# Side-chain preferences of a nanobody against Cas2

A tryptophan on a β-strand, with a helix alongside, marks the site considered here on the bacterial CRISPR-associated protein Cas2. The starting nanobody runs its CDR3 along this strand and sets CDR1 and CDR2 against the helix. All structures and binding outcomes below are predictions, with no experimental measurements behind them.

Target sequence: MAVYCISYDLKSDEYKNLIEAIKAYGLWWHQSESTWFIETTQTAKQILENLKVFLKSGDKLIIIQVKQHWCALGHTEKEYDWMKSRKF

Starting nanobody: EVQLVESGGGVVQPGGSLRLSCAASGFTFSRYFLYWYRQAAGIERELIAAISRDGFTLYVDSVKGRFTISRDNSENTMYLQMNSLRAEDTGLYYCARAEHSDDDDDDYTVSLRSWGQGTLVTVSS

Numbering is sequential along each chain and follows no antibody scheme. Each variant is built on, and compared with, the best design so far, called the baseline.

## 1. F33H

In CDR1, Phe33 rests against Glu20, Lys23 and Ala24 of the target helix. At first pass, F33H seems to hurt predicted binding, and Phe33 stays. The histidine cannot be placed reliably, so contacts offer no explanation.

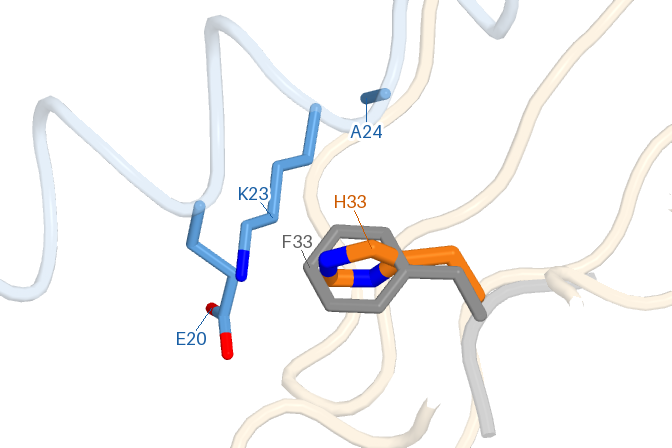
F33H beside target Glu20, Lys23 and Ala24, with the old side chain gray, the new one orange and target residues blue. Throughout, dashed lines are the polar contacts of just the one model drawn; the text goes by what most predictions agree on, which may be fewer bonds.

## 2. D54T and R113L

Asp54 in CDR2 forms a salt bridge with target Lys16 but lies near the like-charged Glu20, while Arg113 in CDR3 leans on target Leu27. The pair of swaps appears highly beneficial to predicted binding and enters the baseline.

Thr54 hydrogen-bonds to target Glu20, and Leu113 keeps the contact with target Leu27. Relief of charge repulsion and a better hydrophobic match are both plausible causes, but their contributions cannot be separated.

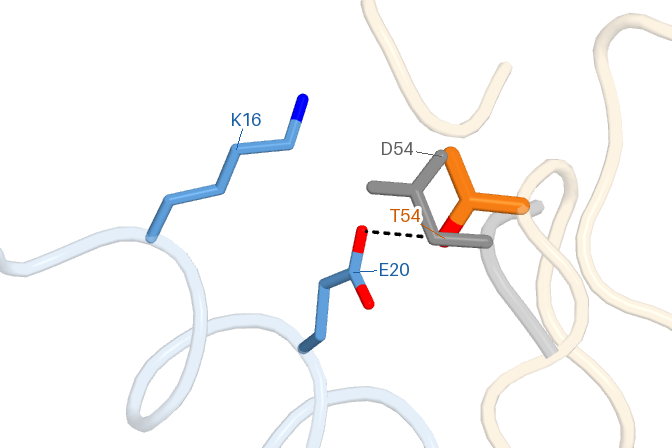
D54T with target Lys16 and Glu20.

## 3. F56L and S111K

Phe56 in CDR2 covers target Glu20, Ala21, Ala24 and Phe54. Ser111 in CDR3 sits against target Trp28, the strand tryptophan, and hydrogen-bonds with target Gly26, Trp28 and Trp82. Together the swaps make modelled binding much weaker, and neither is kept.

Leu56 loses the target alanines, Lys111 has none of serine's hydrogen bonds, and binder Thr109 loses its backbone bond to target His30. Thinner helix packing, disrupted strand pairing or both may be responsible.

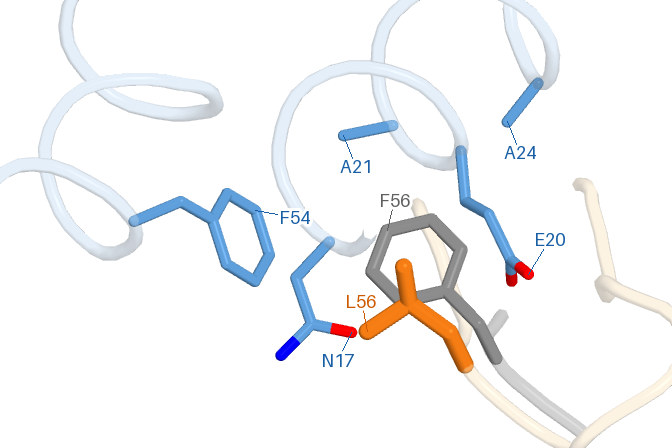
F56L with target Glu20, Ala21, Ala24 and Phe54.

## 4. S111G

Binder Ser111 uses its hydroxyl to bond to the target backbone at Gly26 and Trp28, and its main chain to bond with target Trp28 and Trp82. Incorporating S111G is expected to boost affinity, and glycine joins the baseline.

The main-chain bonds survive. Binder Thr109 gains a hydrogen bond to target Glu79, and binder Leu112 reaches target Trp82. Removing the side chain probably lets the loop settle in a way that outweighs the lost hydroxyl.

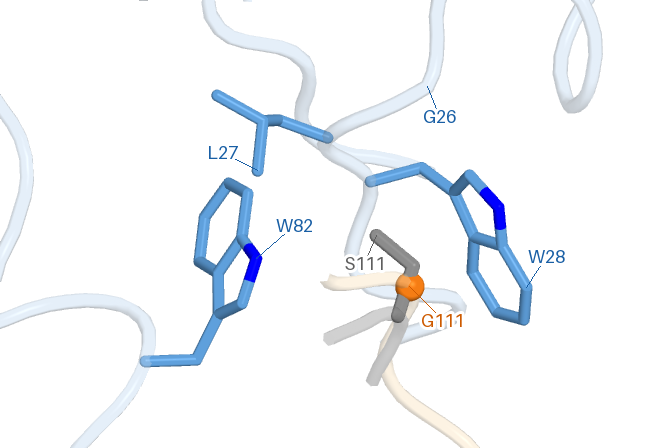
S111G with target Gly26, Leu27, Trp28 and Trp82.

## 5. Y35N and G111V

Tyr35 in CDR1 hydrogen-bonds to the backbone of target Lys23 and touches Ala24 and Gly26, while binder Gly111 pairs with target Trp28. On a first reading, the combination seems to hurt predicted binding, so it is set aside.

Asn35 bonds to the backbone of target Ala24 instead. Val111 preserves the main-chain bonds, but binder Thr109 leaves target Glu79. This variant cannot apportion the loss between the swaps.

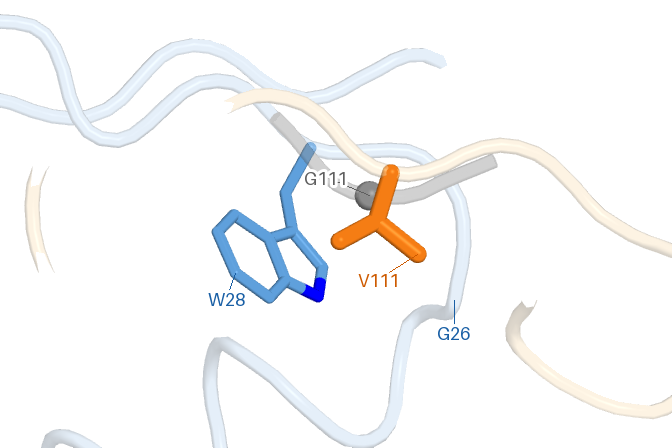
G111V with target Gly26 and Trp28.

## 6. F56I and H100Y

In this baseline, binder Phe56 contacts target Glu20, Ala21 and Phe54, whereas His100 in CDR3 has no stable partner. The swaps appear detrimental to computed binding and are dropped.

Ile56 retains only target Glu20, and Tyr100 remains unengaged. Binder Asp102 also loses its salt bridge to target Lys23. The missing ring is a likely cause, although H100Y may contribute indirectly.

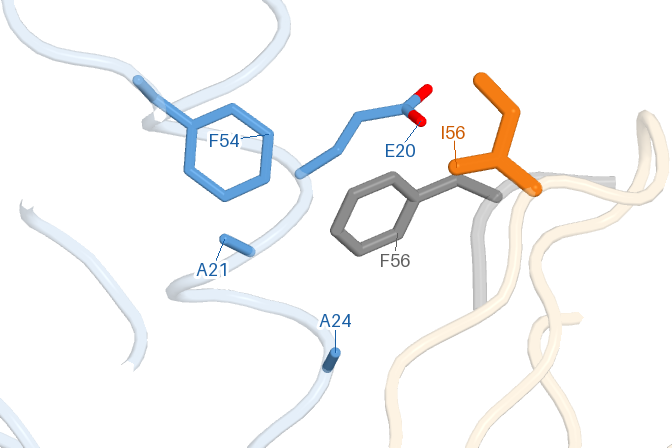
F56I with target Glu20, Ala21, Ala24 and Phe54.

## 7. G111V

Valine alone now replaces binder Gly111, whose backbone bonds with target Trp28 and Trp82. G111V makes predicted binding much weaker, and glycine stays.

Val111 presses on target Leu27 and Trp28 but loses the bond to Trp82, while binder Thr109 and Leu112 part from target Glu79 and Trp82, respectively. The branched side chain probably wedges the loop away from these helical residues. Why the penalty is milder alongside Y35N is unclear.

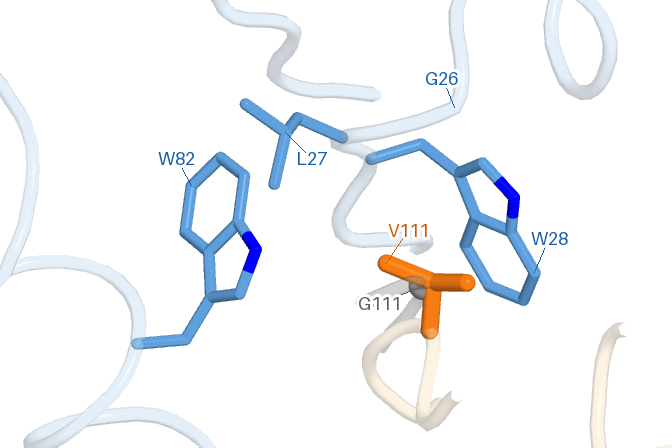
G111V with target Gly26, Leu27, Trp28 and Trp82.

## 8. Y108L

Tyr108 in CDR3 only grazes target Trp28 and Lys78 in this baseline. Incorporating Y108L is not expected to alter affinity appreciably, and tyrosine is retained.

Leu108 settles against target Trp28, while binder Phe33 loses contact with target Glu20. These changes may offset each other, or may simply matter little.

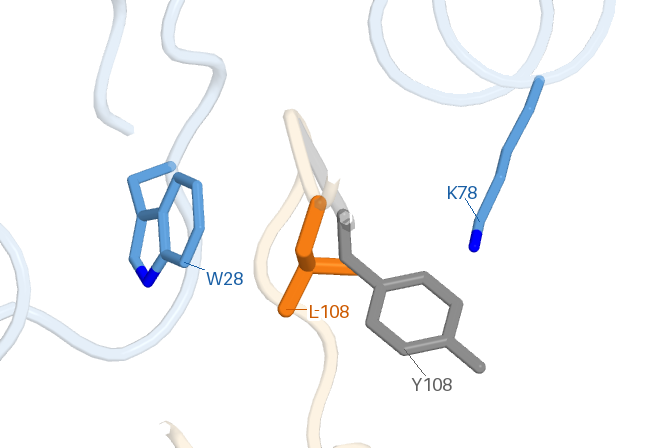
Y108L with target Trp28 and Lys78.

## 9. L113H

Binder Leu113 lies over target Gly26 and Leu27, where the strand begins. L113H appears strongly detrimental to modelled binding and is not carried forward.

His113 touches only target Gly26, and the links from binder Asp102 to target Lys23 and from binder Thr109 to target Glu79 disappear. The target leucine seems to suit an aliphatic partner better than a polar ring.

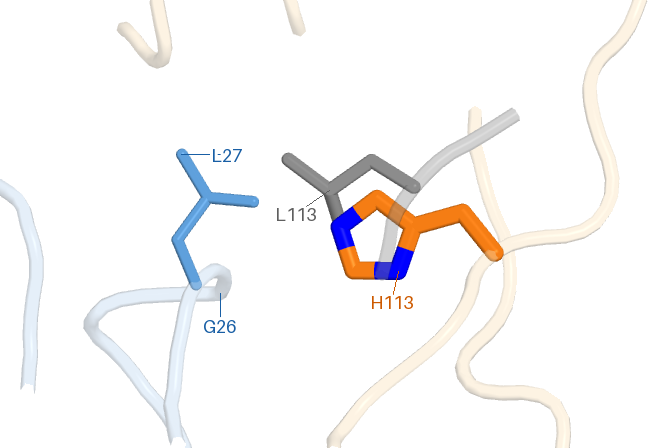
L113H with target Gly26 and Leu27.

## 10. F56I

Here isoleucine alone replaces binder Phe56, which spans target Glu20, Ala21 and Phe54. F56I makes computed binding weaker, leaving the baseline unchanged.

Ile56 contacts target Asn17 and Glu20 but misses Ala21 and Phe54. Leucine also covers less of this patch, which suggests that the ring's breadth matters beyond its hydrophobicity.

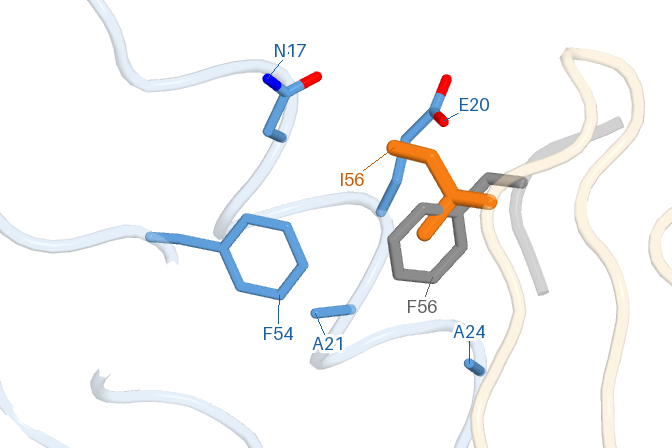
F56I with target Asn17, Glu20, Ala21, Ala24 and Phe54.

## 11. G111W

This swap puts the largest side chain at binder Gly111, the backbone partner of target Trp28 and Trp82. At first pass, G111W seems to hurt predicted binding severely, and it is discarded.

Trp111 touches target Lys78 but forfeits the backbone bonds, and binder Leu112 and Leu113 also lose contacts. As with lysine and valine, the likely difficulty is lack of room.

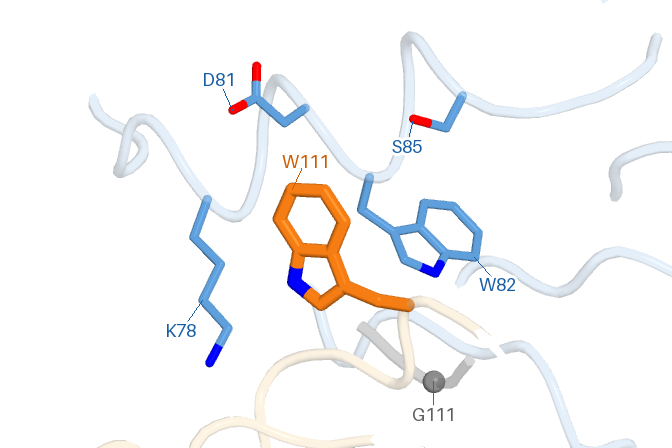
G111W with target Lys78, Asp81, Trp82 and Ser85, the old binder laid onto the new pose.

## 12. D107L

Asp107 in CDR3 makes no persistent contact with the target. Incorporating D107L is expected to boost affinity, and this variant becomes the baseline.

Leu107 lies against target His30, Ser32 and Glu33. Its neighbour Asp106 gains a salt bridge to target Lys23 and contact with Trp28, although binder Thr109 leaves target Glu79. Leucine plausibly anchors a loose stretch of the loop at a lower desolvation cost than aspartate would pay.

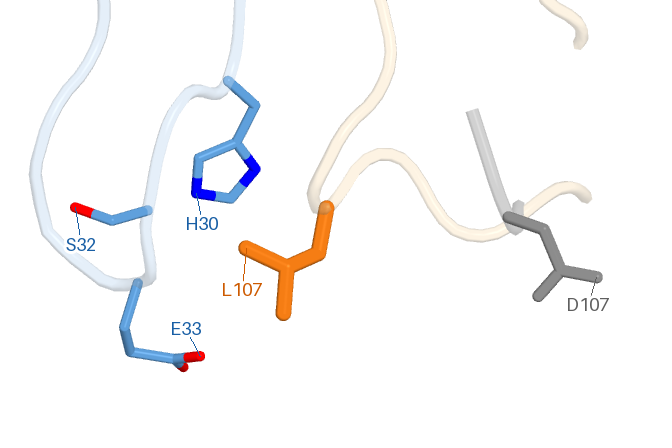
D107L with target His30, Ser32 and Glu33, the old binder laid onto the new pose.

## 13. Y108A

In the new baseline, binder Tyr108 pairs its backbone with target His30 and rests on Gln31. On a first reading, Y108A seems to hurt predicted binding, so tyrosine stays.

Ala108 merely brushes target Trp28, and binder Asp106 loses its salt bridge to target Lys23. Because a backbone bond vanishes with the ring, the side chain probably helps to position the loop.

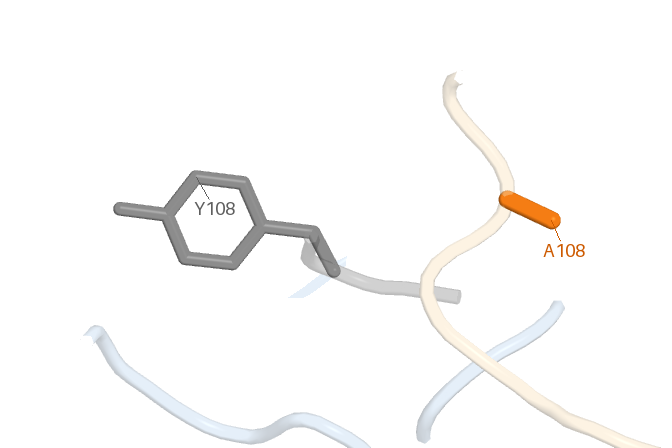
Y108A, the old binder laid onto the new pose, with no target residue near enough to draw.

## 14. L58W and V110I

Leu58 in CDR2 touches target Ala24 and Tyr25, and Val110 in CDR3 nestles among target Trp29, Lys78, Glu79 and Trp82. The swaps appear inconsequential for computed binding and are not adopted.

Trp58 exchanges target Tyr25 for Asn50, while Ile110 keeps valine's partners. The added bulk seems to be tolerated without benefit, though opposing effects could be cancelling.

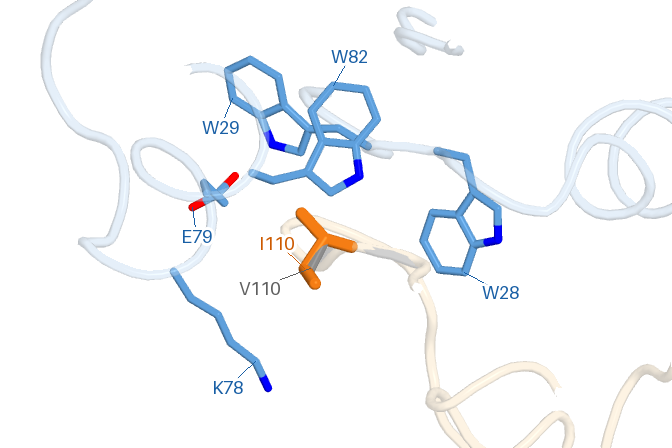
V110I with target Trp28, Trp29, Lys78, Glu79 and Trp82.

## 15. Y59G and D102K

Tyr59 in CDR2 skims target Gln42, and Asp102 in CDR3 forms a salt bridge with target Lys23 close to the acidic Glu20. The swaps leave predicted binding essentially no different, and the baseline stands.

Neither new residue holds a steady contact. Losing an attraction together with a repulsion may roughly balance at position 102, but neither swap is tested alone.

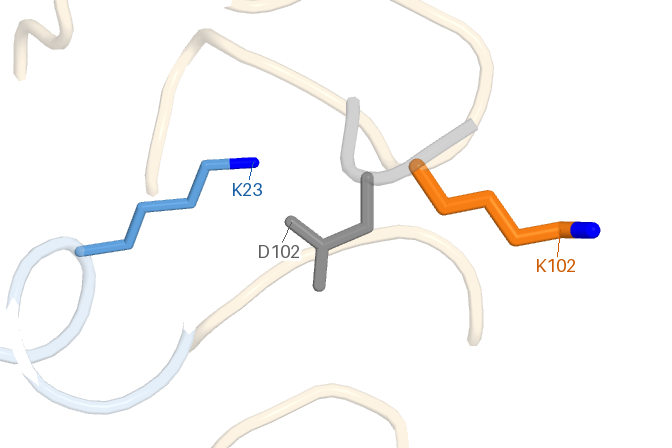
D102K with target Lys23.

## 16. Y108N

A small amide replaces binder Tyr108, which engages target His30 and Gln31. Incorporating Y108N is expected to reduce affinity, and the swap is dropped.

Asn108 loses the backbone pairing and scarcely reaches target Trp28, while binder Phe33 and Ser52 slip from target Glu20. Together with the alanine result and the neutral leucine swap, this suggests a need for bulk, although leucine is assessed only on an earlier baseline.

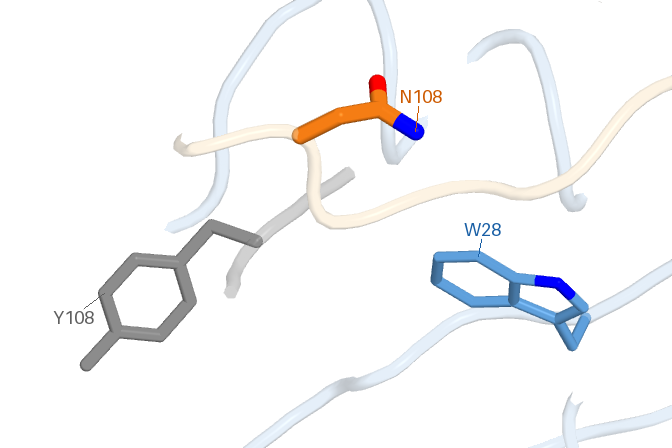
Y108N with target Trp28, the old binder laid onto the new pose.

## 17. L107S

Binder Leu107 covers target His30, Ser32 and Glu33. L107S appears detrimental to modelled binding, and leucine is kept.

Ser107 makes only glancing contact with target His30. Since uncharged serine also falls short, leucine's advantage over aspartate probably involves packing and not merely removal of a charge.

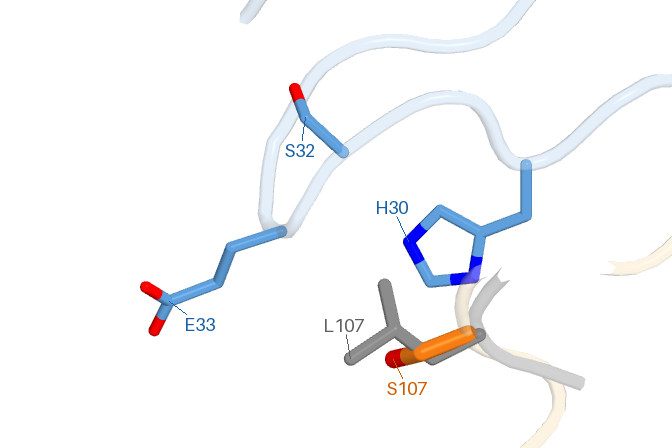
L107S with target His30, Ser32 and Glu33.

## What the predictions favor

The best design is variant 12, which carries D54T, D107L, S111G and R113L. It is predicted to bind far better than the start, and its interface is modelled with confidence.

Final nanobody: EVQLVESGGGVVQPGGSLRLSCAASGFTFSRYFLYWYRQAAGIERELIAAISRTGFTLYVDSVKGRFTISRDNSENTMYLQMNSLRAEDTGLYYCARAEHSDDDDDLYTVGLLSWGQGTLVTVSS

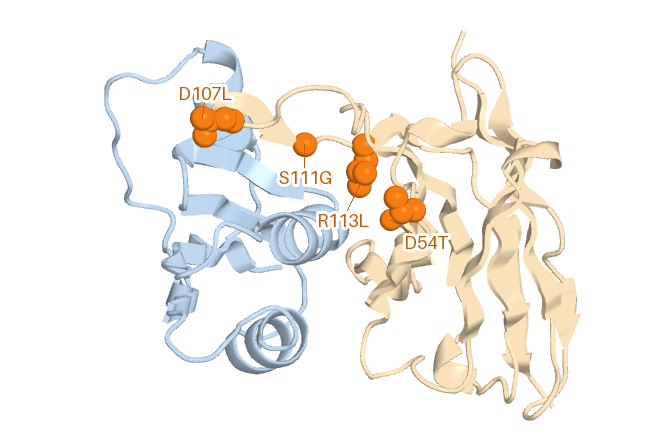
The final complex, with the target pale blue, the binder pale orange and side chains that differ from the start as orange spheres.

The predictions favor a CDR3 that pairs its backbone with the target strand at Trp28 and His30. Glycine serves best at binder position 111, with hydrophobic side chains around it: Leu107 against target His30, Ser32 and Glu33, Val110 beside target Trp29 and Trp82, and Leu113 on target Leu27. Binder position 108 seems to need a large residue such as tyrosine.

On the target helix, the predictions favor phenylalanine at binder positions 33 and 56. Neutral Thr54 may also help the binder, but it is tested only with R113L and has no steady contact in the final model. Binder positions 58 and 110, and likewise 59 and 102, tolerate the paired swaps examined.

The binder changes to avoid are bulk at 111, histidine at 33 or 113, an aliphatic replacement for the ring at 56, and small side chains, particularly polar ones, at 107 or 108.